Q: The target is a DUF7882 domain-containing protein from Leifsonia xyli, possibly just one domain of it, and the binder is a nanobody.

Target sequence: MGTLQIGSTARIELDDMELEQLRVAMGVKLRCREMFAVSWTEQTQRGASEQSVLVGPGQPLLFSFDSCERPKTDRARVGELLGAASTLSGMRIETSPKPVRRSTRTDVGAAR

Starting nanobody, numbered sequentially rather than by an antibody scheme: EVQLVESGGGLVQTGDSLRLSCAASGSISSMDMLAWFRQAPGKQRELVARVYGDYPAIYADFAKVRFTISRDTAKQTVYLQMSSLRPEDTAVYYCAVSGRLRRYWGQGTQVTVSS

Folding the sequences together gives this model.
């Protein structure tokens, strides 16, 4: 699992392969001085929550890869991300599945 | 400094095809965004198609099936192939290039589609 951090407002866990595609696509948009939305669904204690943030030039972005292996660029996926950036939802992040927890306090469990 | 010159517009009939060309002078990075926009009388300028470098092109909904953007990087030329033209495609078509510094626009070429 890698991590995308957008400024101080969002930290998103996703697989390293998708993280690399986002890095390339976001770099293309920011090089052209374009702003774009980024969205994803986050699992919370109260269920799924839709998240969205506006990204623009000058905003710090941190791409933290989990594996030592360098992910390949999937040009078709980068193209999809670039196309999506012109929509209301912007770039849609495909997060890695996580074990689901339904606890508002301590949790003893494996994934749900 | 980049200058853009569009050509290939004209008067055609419904169902016809046209190919627009946009010749660029000056330096264009291979990573710049290349695009076609159009503006019909009384309407705001709208995107037709764009492409970033060698990534797949991105089309407005009305253009996805009928229009194709392409480029010749060596000749610094951008094309818009338009097929199955309709009267609602009547507009001035503009070429645009966006990069690190600014967006550059051509003066436009008129496309008129008669019924």
């Amino acid at each position: 699992m890698g991590t995308l951090q957008i400024g101080s407002t969002a930290r998103i866990e996703l697989d390293d392969m998708e993280l690399e595609q986002l890095r390339v696509a976001m770099g293309v948009k920011l090089r052209c001085r374009e702003m774009f939305a980024v969205s994803w669904t986050e699992q919370t204690q109260r269920g799924a929550s839709e998240q969205s943030v506006l990204v623009g030039p000058g905003q710090p972005l941190l791409f933290s890869f989990d594996s030592c292996e360098r992910p390949k660029t999937d040009r078709a996926r980068v193209g999809e991300l670039l196309g999506a950036a012109s929509t209301l939802s912007g770039m849609r992040i495909e997060t890695s599945p996580k074990p689901v927890r339904r606890s508002t306090r301590t949790d003893v469990g494996a994934a749900r | 400094e980049v200058q853009l010159v569009e050509s290939g517009g004209g008067l055609v009939q419904t169902g016809d095809s046209l190919r627009l060309s946009c010749a660029a002078s000056g330096s264009i990075s291979s990573m710049d965004m290349l695009a076609w926009f159009r503006q019909a009388p009384g309407k705001q300028r709208e995107l037709v198609a764009r492409v970033y470098g060698d990534y797949p092109a991105i089309y407005a909904d009305f253009a996805k099936v009928r229009f194709t953007i392409s480029r010749d990087t060596a000749k610094q030329t951008v094309y818009l192939q338009m097929s199955s033209l309709r009267p609602e495609d009547t507009a001035v078509y503009y070429c645009a290039v966006s990069g690190r510094l600014r967006r550059y626009w051509g003066q436009g070429t008129q496309v008129t589609v008669s019924s």

How does this design sit?

A: All structures and outcomes here come from computation, and none has been measured in the lab. The nanobody covers a helical patch and an adjoining loop. In CDR1, S29 hydrogen-bonds to target R31, M31 rests against it and D32 forms a salt bridge with it. In CDR2, R50 pairs with target E34 while lying near the like-charged K29. Binder Y52 nestles among target V28, K29, C32, E34 and L82, hydrogen-bonding to K29 and E34. Binder Y55 lies against target R75, V78 and L82, and binder I58 against L82 and G83. In CDR3, R100 leans on target R31 despite their shared charge and makes a backbone hydrogen bond to target R33.

Q: Each variant is compared with the parent sequence, meaning the best design so far. What does M33T/Y55F/G99T do?

A: Computed binding goes down sharply. No reliable pose emerges, so the new contacts are unknown. Binder M33 and G99 only graze the target in the parent, whereas Y55 is well seated. Phenylalanine keeps its ring but lacks the hydroxyl, which might matter beside target R75, though any of the mutations could be responsible.

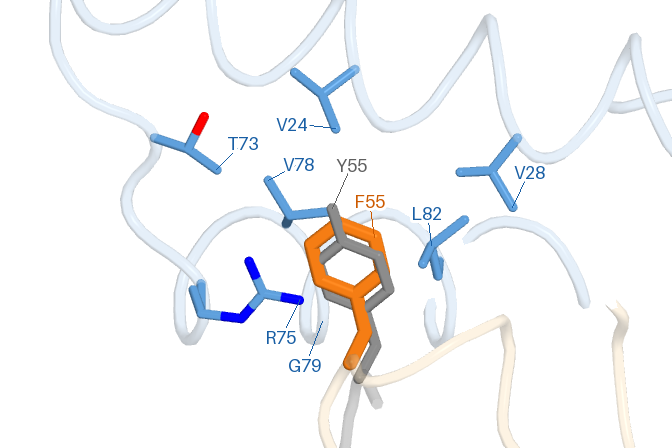
Y55F near target R75, V78 and L82, with the old side chain gray, the new one orange and target residues blue. In every panel, a dashed line is a polar contact in that particular model; the description keeps to bonds found in a majority of the models.

Q: And Y52I/Y55N/G99L?

A: This is a large predicted loss, with no dependable placement. Both CDR2 tyrosines go at once. Isoleucine cannot make Y52's side-chain hydrogen bonds, and asparagine offers little nonpolar surface to target V78 and L82.

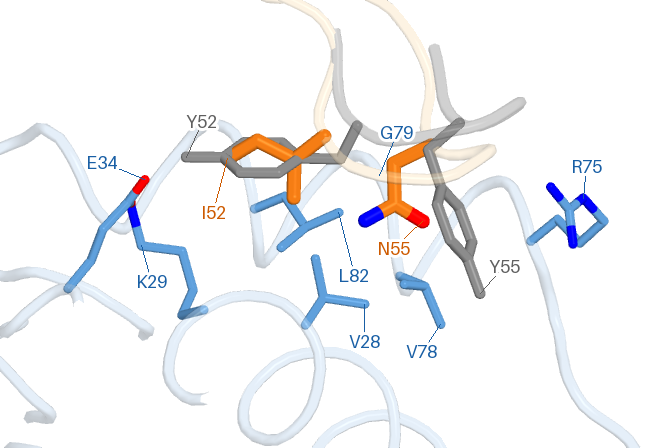
Y52I and Y55N, overlaid on the parent's pose, with target K29, E34, V78 and L82.

Q: How does Y52F/S98N compare?

A: It underperforms in silico. Its pose is uncertain, but phenylalanine lacks the hydroxyl that probably links Y52 to target K29 and E34. S98N also changes a CDR3 residue that skims target C32, so the hydroxyl is only a suspect.

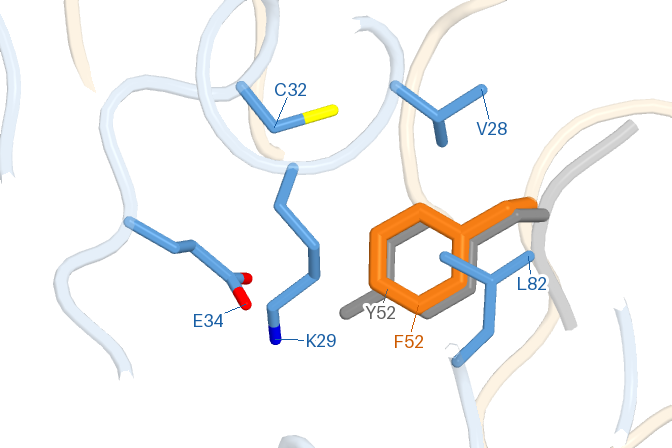
Y52F among target V28, K29, C32, E34 and L82.

Q: What about D32G/Y55T?

A: The pair is expected to reduce affinity greatly, and the docking is unresolved. Glycine cannot form the salt bridge to target R31, and threonine is probably too short to cover target V78 and L82 as tyrosine does.

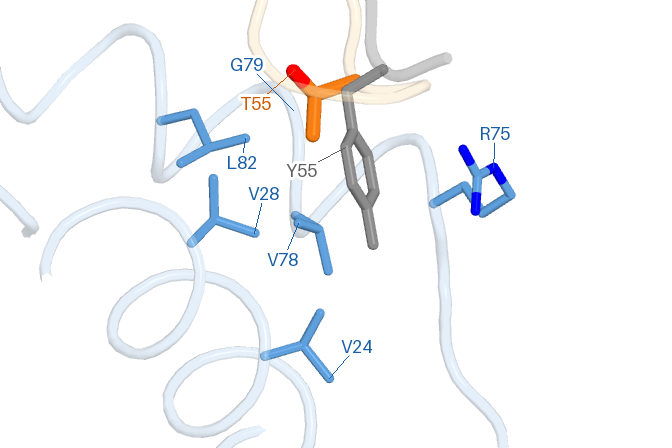
Y55T, overlaid on the parent's pose, beside target R75, V78 and L82.

Q: What happens with M31G/Y55T/R103L?

A: Computed binding falls steeply, leaving no trustworthy pose. Besides losing the Y55 ring, the binder gives up the methionine resting on target R31 and a positive charge at the fringe of target E34.

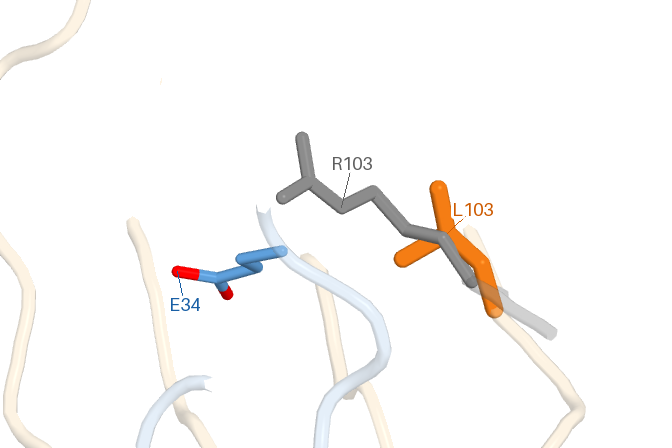
R103L, overlaid on the parent's pose, near target E34.

Q: How does D32R/R50K/Y52Q fare?

A: It gives a predicted loss, with the binder's position in doubt. D32R would turn attraction to target R31 into repulsion. Lysine keeps R50's charge with different geometry, while glutamine can hydrogen-bond but lacks Y52's flat packing face.

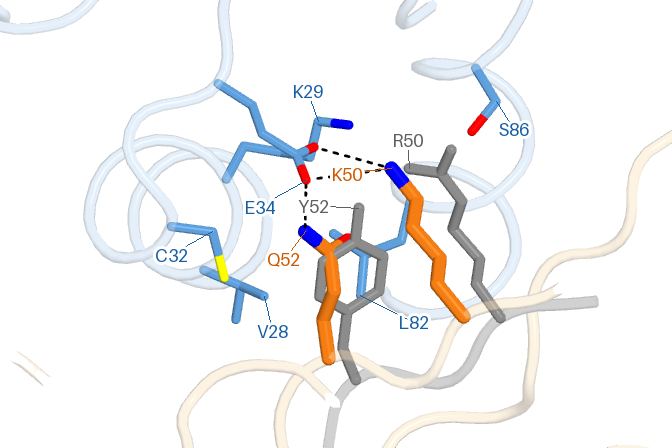
Y52Q and R50K with target V28, K29, E34 and L82.

Q: And M31F/P56G/R102K?

A: This variant outperforms in silico and becomes the parent sequence. The mutated residues explain little: binder F31 and G56 have no lasting target contact, and K102 merely brushes target R31. The changes lie elsewhere. Binder D32 now also packs against target R31, S98 meets target C32, and L101 forms a backbone-to-backbone hydrogen bond with target R31. Binder R100 no longer holds its charge near that arginine, although S29's hydrogen bond and Y52's contact with target C32 are lost. The loops may simply settle better.

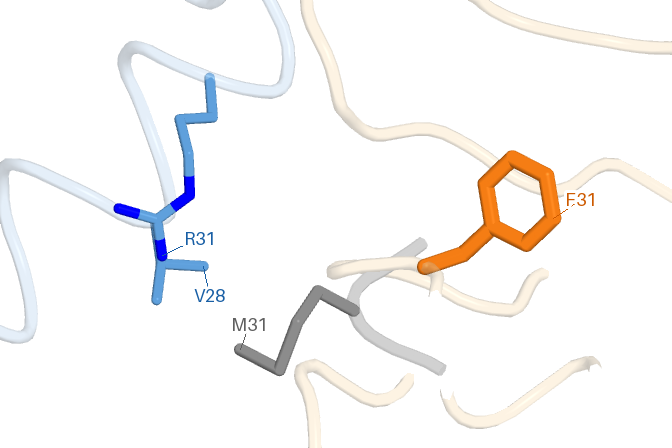
M31F near target V28 and R31.

Q: From this parent, what does Y55H/L101I do?

A: It underperforms badly in silico, without a credible pose. Histidine is smaller and more polar than Y55, perhaps a poor match for target V78 and L82. Isoleucine branches next to the backbone, which could disturb how binder position 101 fits against target R31 and R33.

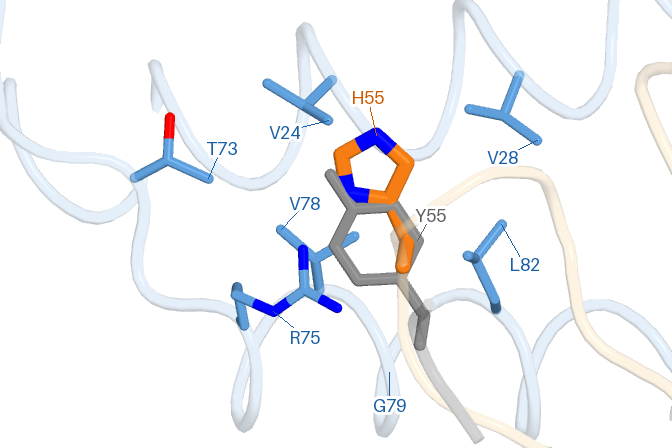
Y55H beside target R75, V78 and L82.

Q: What about D32S/D54L/R103G?

A: The predicted loss is large, and no clear complex forms in the model. Each mutation removes a charge that makes a salt bridge in the parent: D32 with target R31, D54 with target R75, and R103 with target E34. Their separate costs are unknown.

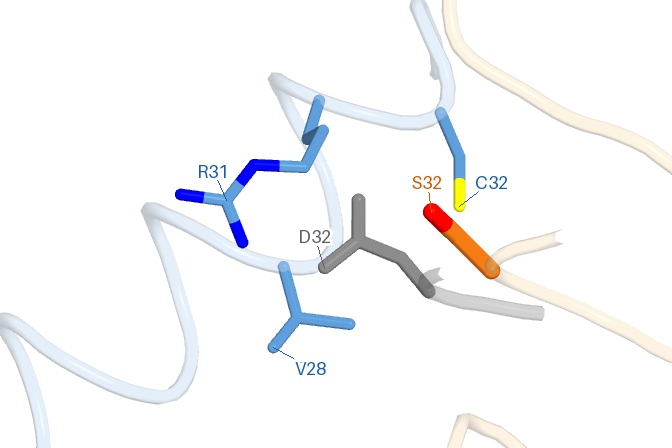
D32S near target V28, R31 and C32.

Q: How does D32Y/Y52F come out?

A: Computed binding drops heavily, and the placement is unreliable. Tyrosine could stack on target R31 but cannot offset its charge as aspartate does. Y52F again removes the hydroxyl, so the variant probably loses polar anchors on both CDR1 and CDR2.

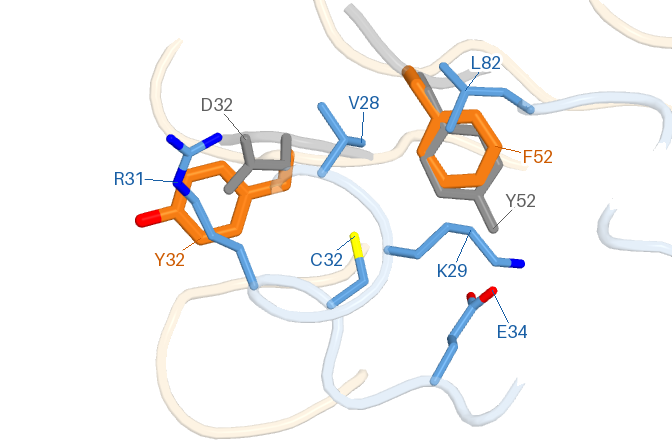
Y52F and D32Y with target K29, R31, C32 and E34.

Q: And R50Y/S98D?

A: These are expected to reduce affinity substantially, with no settled pose. R50Y would relieve repulsion from target K29 but forfeits the salt bridge to target E34. S98D puts a charge against target C32, where it may be poorly accommodated.

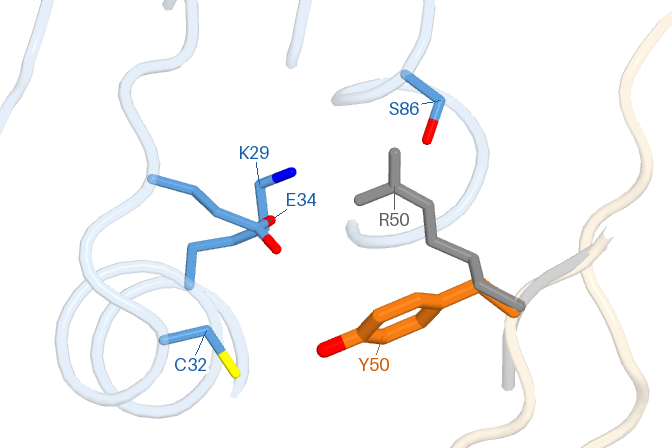
R50Y, overlaid on the parent's pose, near target K29, C32 and E34.

Q: What is the effect of Y52F/Y55F/I58R?

A: A large predicted loss follows, and the new contacts cannot be trusted. Both rings survive without their hydroxyls, while a long, charged arginine replaces the isoleucine lying on target L82 and G83. Either kind of change could spoil the CDR2 fit.

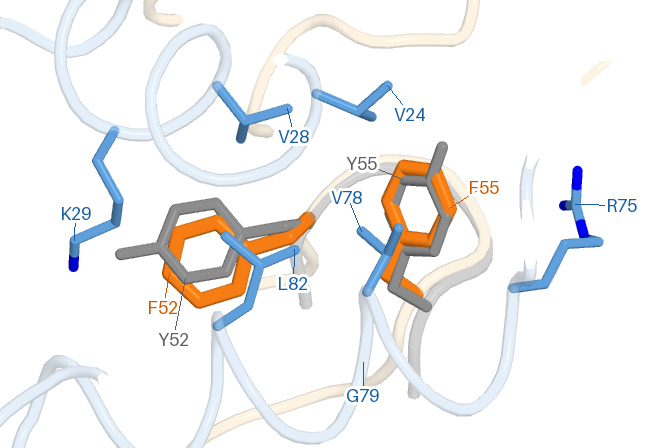
Y55F and Y52F with target V28, K29, R75, V78 and L82.

Q: How about R50Y/L101I?

A: It strongly underperforms in silico and finds no convincing pose. Both mutations have appeared in losing variants with other partners. Together they remove R50's bridge to target E34 and reshape the side chain against target R31 and R33, but neither is isolated.

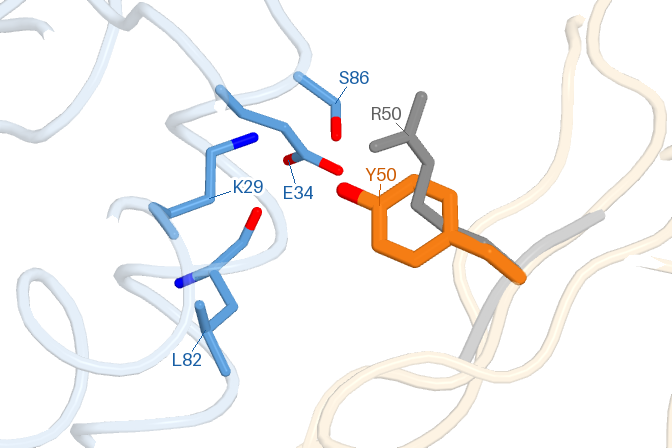
R50Y, overlaid on the parent's pose, with target K29, E34 and S86.

Q: What does M33Y/G99D give?

A: Computed binding goes far down, with the orientation undetermined. Binder M33 only skims target C32 and E34, and binder G99 target R31 and C32, so lost contacts hardly explain it. Crowding or altered loop shape is possible.

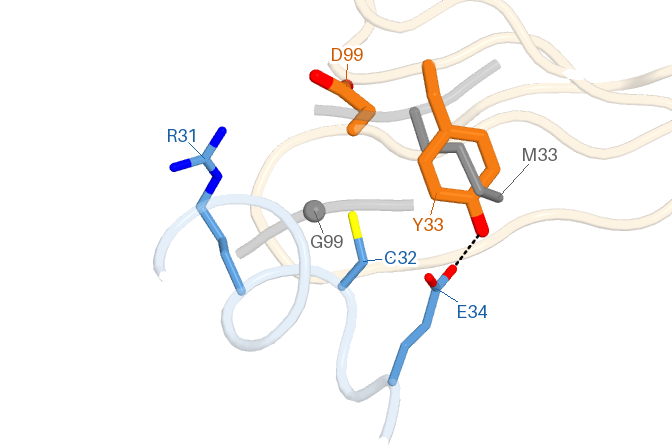
M33Y and G99D near target R31, C32 and E34.

Q: And G56P/K102E?

A: It brings a predicted gain and is carried forward as the parent sequence. The restored proline makes no stable target contact, and binder E102 lies only at the edge of target R31 and R33. Binder Y52 regains its packing on target C32, while D54 loses its bridge to target R75. Glutamate may suit the nearby arginines better than lysine, and proline may stiffen CDR2, but their effects cannot be separated.

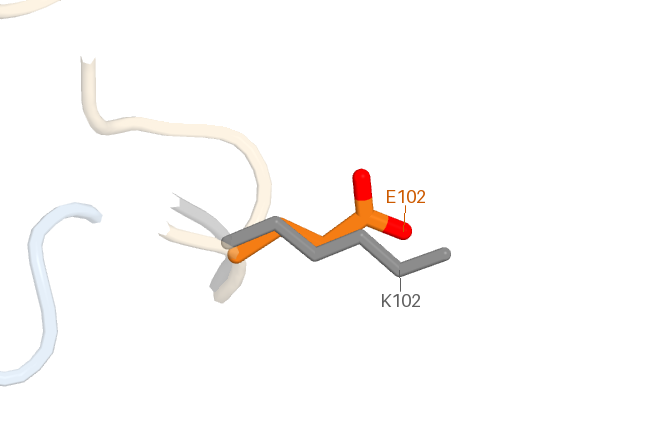
K102E, with no target residue close enough to be drawn.

Q: On that background, what does R50Y/I58T/L101D do?

A: It is expected to reduce affinity markedly, and its pose is unresolved. Along with R50's salt bridge, the binder loses nonpolar surface at I58, which meets target G83, and at L101. Aspartate might attract target R31 and R33 but probably cannot replace leucine's packing against them.

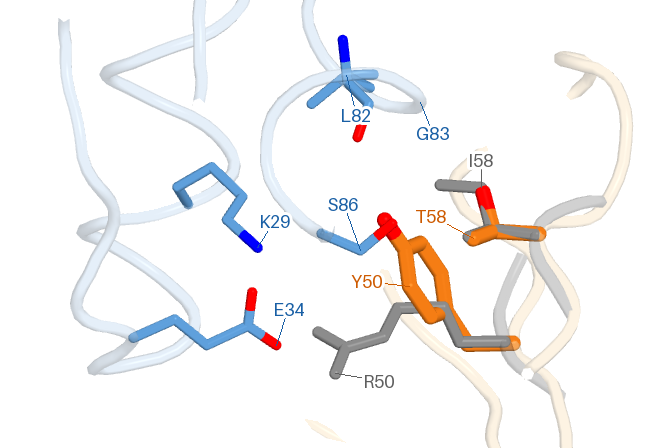
R50Y and I58T, overlaid on the parent's pose, with target E34, L82 and G83.

Q: What about R50E/L101K?

A: Computed binding goes down a long way. Binder E50 hydrogen-bonds to target S86 instead of pairing with target E34, and Y52 loses its packing on E34 too. Binder K101 makes a backbone hydrogen bond to target R33, but leucine's packing and the backbone link to target R31 are gone. Both new charges match nearby target charges, so repulsion is a plausible cause.

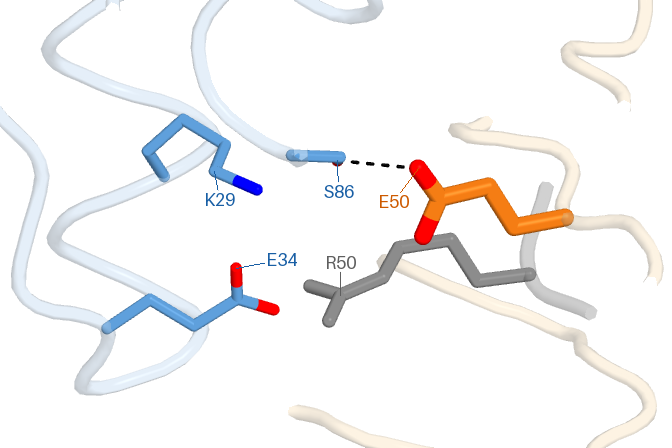
R50E near target K29, E34 and S86.

Q: How does S98W/G99V fare?

A: It underperforms in silico. Tryptophan still packs against target C32 but loses the hydrogen bond that S98 makes to that residue's backbone in this parent. Binder V99 has no persistent contact. D54 recovers its bridge to target R75, yet D32's packing on target R31, L101's backbone bond to it and Y55's contact with target G79 all disappear. The added bulk may nudge the binder out of place.

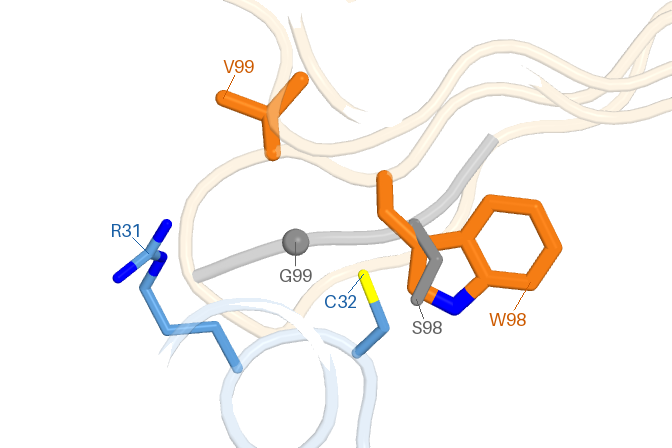
S98W and G99V beside target R31 and C32.

Q: And G53L/G99Y?

A: This pair is expected to enhance affinity, making it the new parent sequence. Binder L53 lightly touches target V28 and R31, while Y99 makes no consistent target contact. D54 bridges to target R75 again and R103 gains a hydrogen bond to the backbone of target C32, although L101 loses its backbone link to target R31. The benefit may come indirectly through loop shape, and neither mutation can take sole credit. Position 99 evidently can hold a large residue in this context.

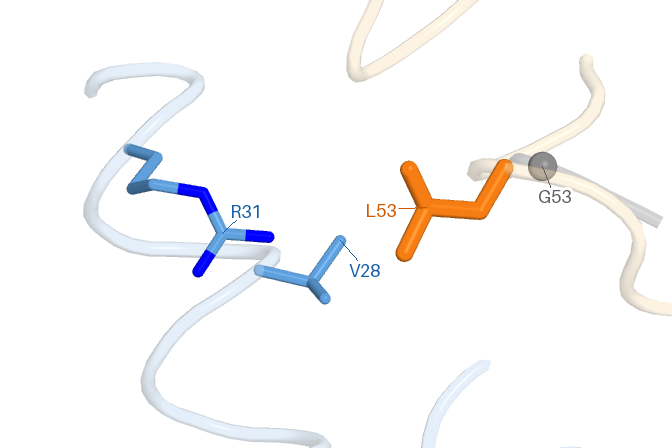
G53L near target V28 and R31.

Q: Which design is best overall?

A: The one just reached, which has a confidently modelled interface and a large predicted gain over the start. It carries M31F/G53L/G99Y/R102E, with P56 restored.

Final sequence: EVQLVESGGGLVQTGDSLRLSCAASGSISSFDMLAWFRQAPGKQRELVARVYLDYPAIYADFAKVRFTISRDTAKQTVYLQMSSLRPEDTAVYYCAVSYRLERYWGQGTQVTVSS

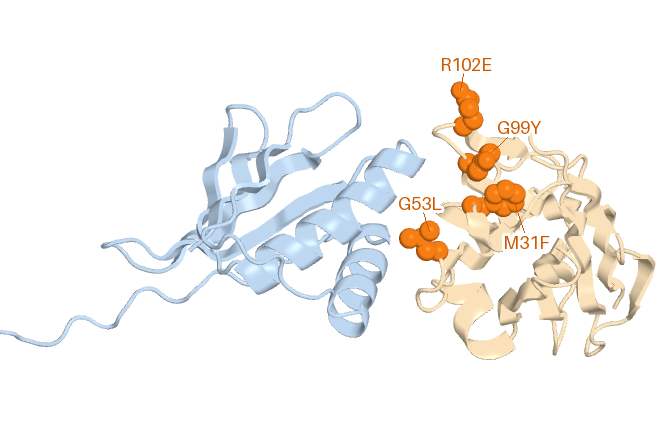
The final complex, with the target pale blue, the binder pale orange and side chains that differ from the start as orange spheres.

Q: What does this target want from a binder?

A: The predictions favor tyrosine at binder position 52, packing around target V28 and L82 while hydrogen-bonding to K29 and E34, and tyrosine at 55, covering target R75, V78 and L82. They favor complementary charges: binder D32 for target R31, D54 for target R75, and R50 and R103 for target E34. Small, polar S98 suits target C32, while nonpolar I58 and L101 suit target G83 and R31 respectively.

They disfavor replacing either tyrosine, even with phenylalanine, removing or reversing the charges at binder 32 and 50, and putting a charge at 101. Every variant combines mutations, so these preferences remain inferences. The predicted gains all come from leaving those contact residues in place and changing their neighbors in the loops.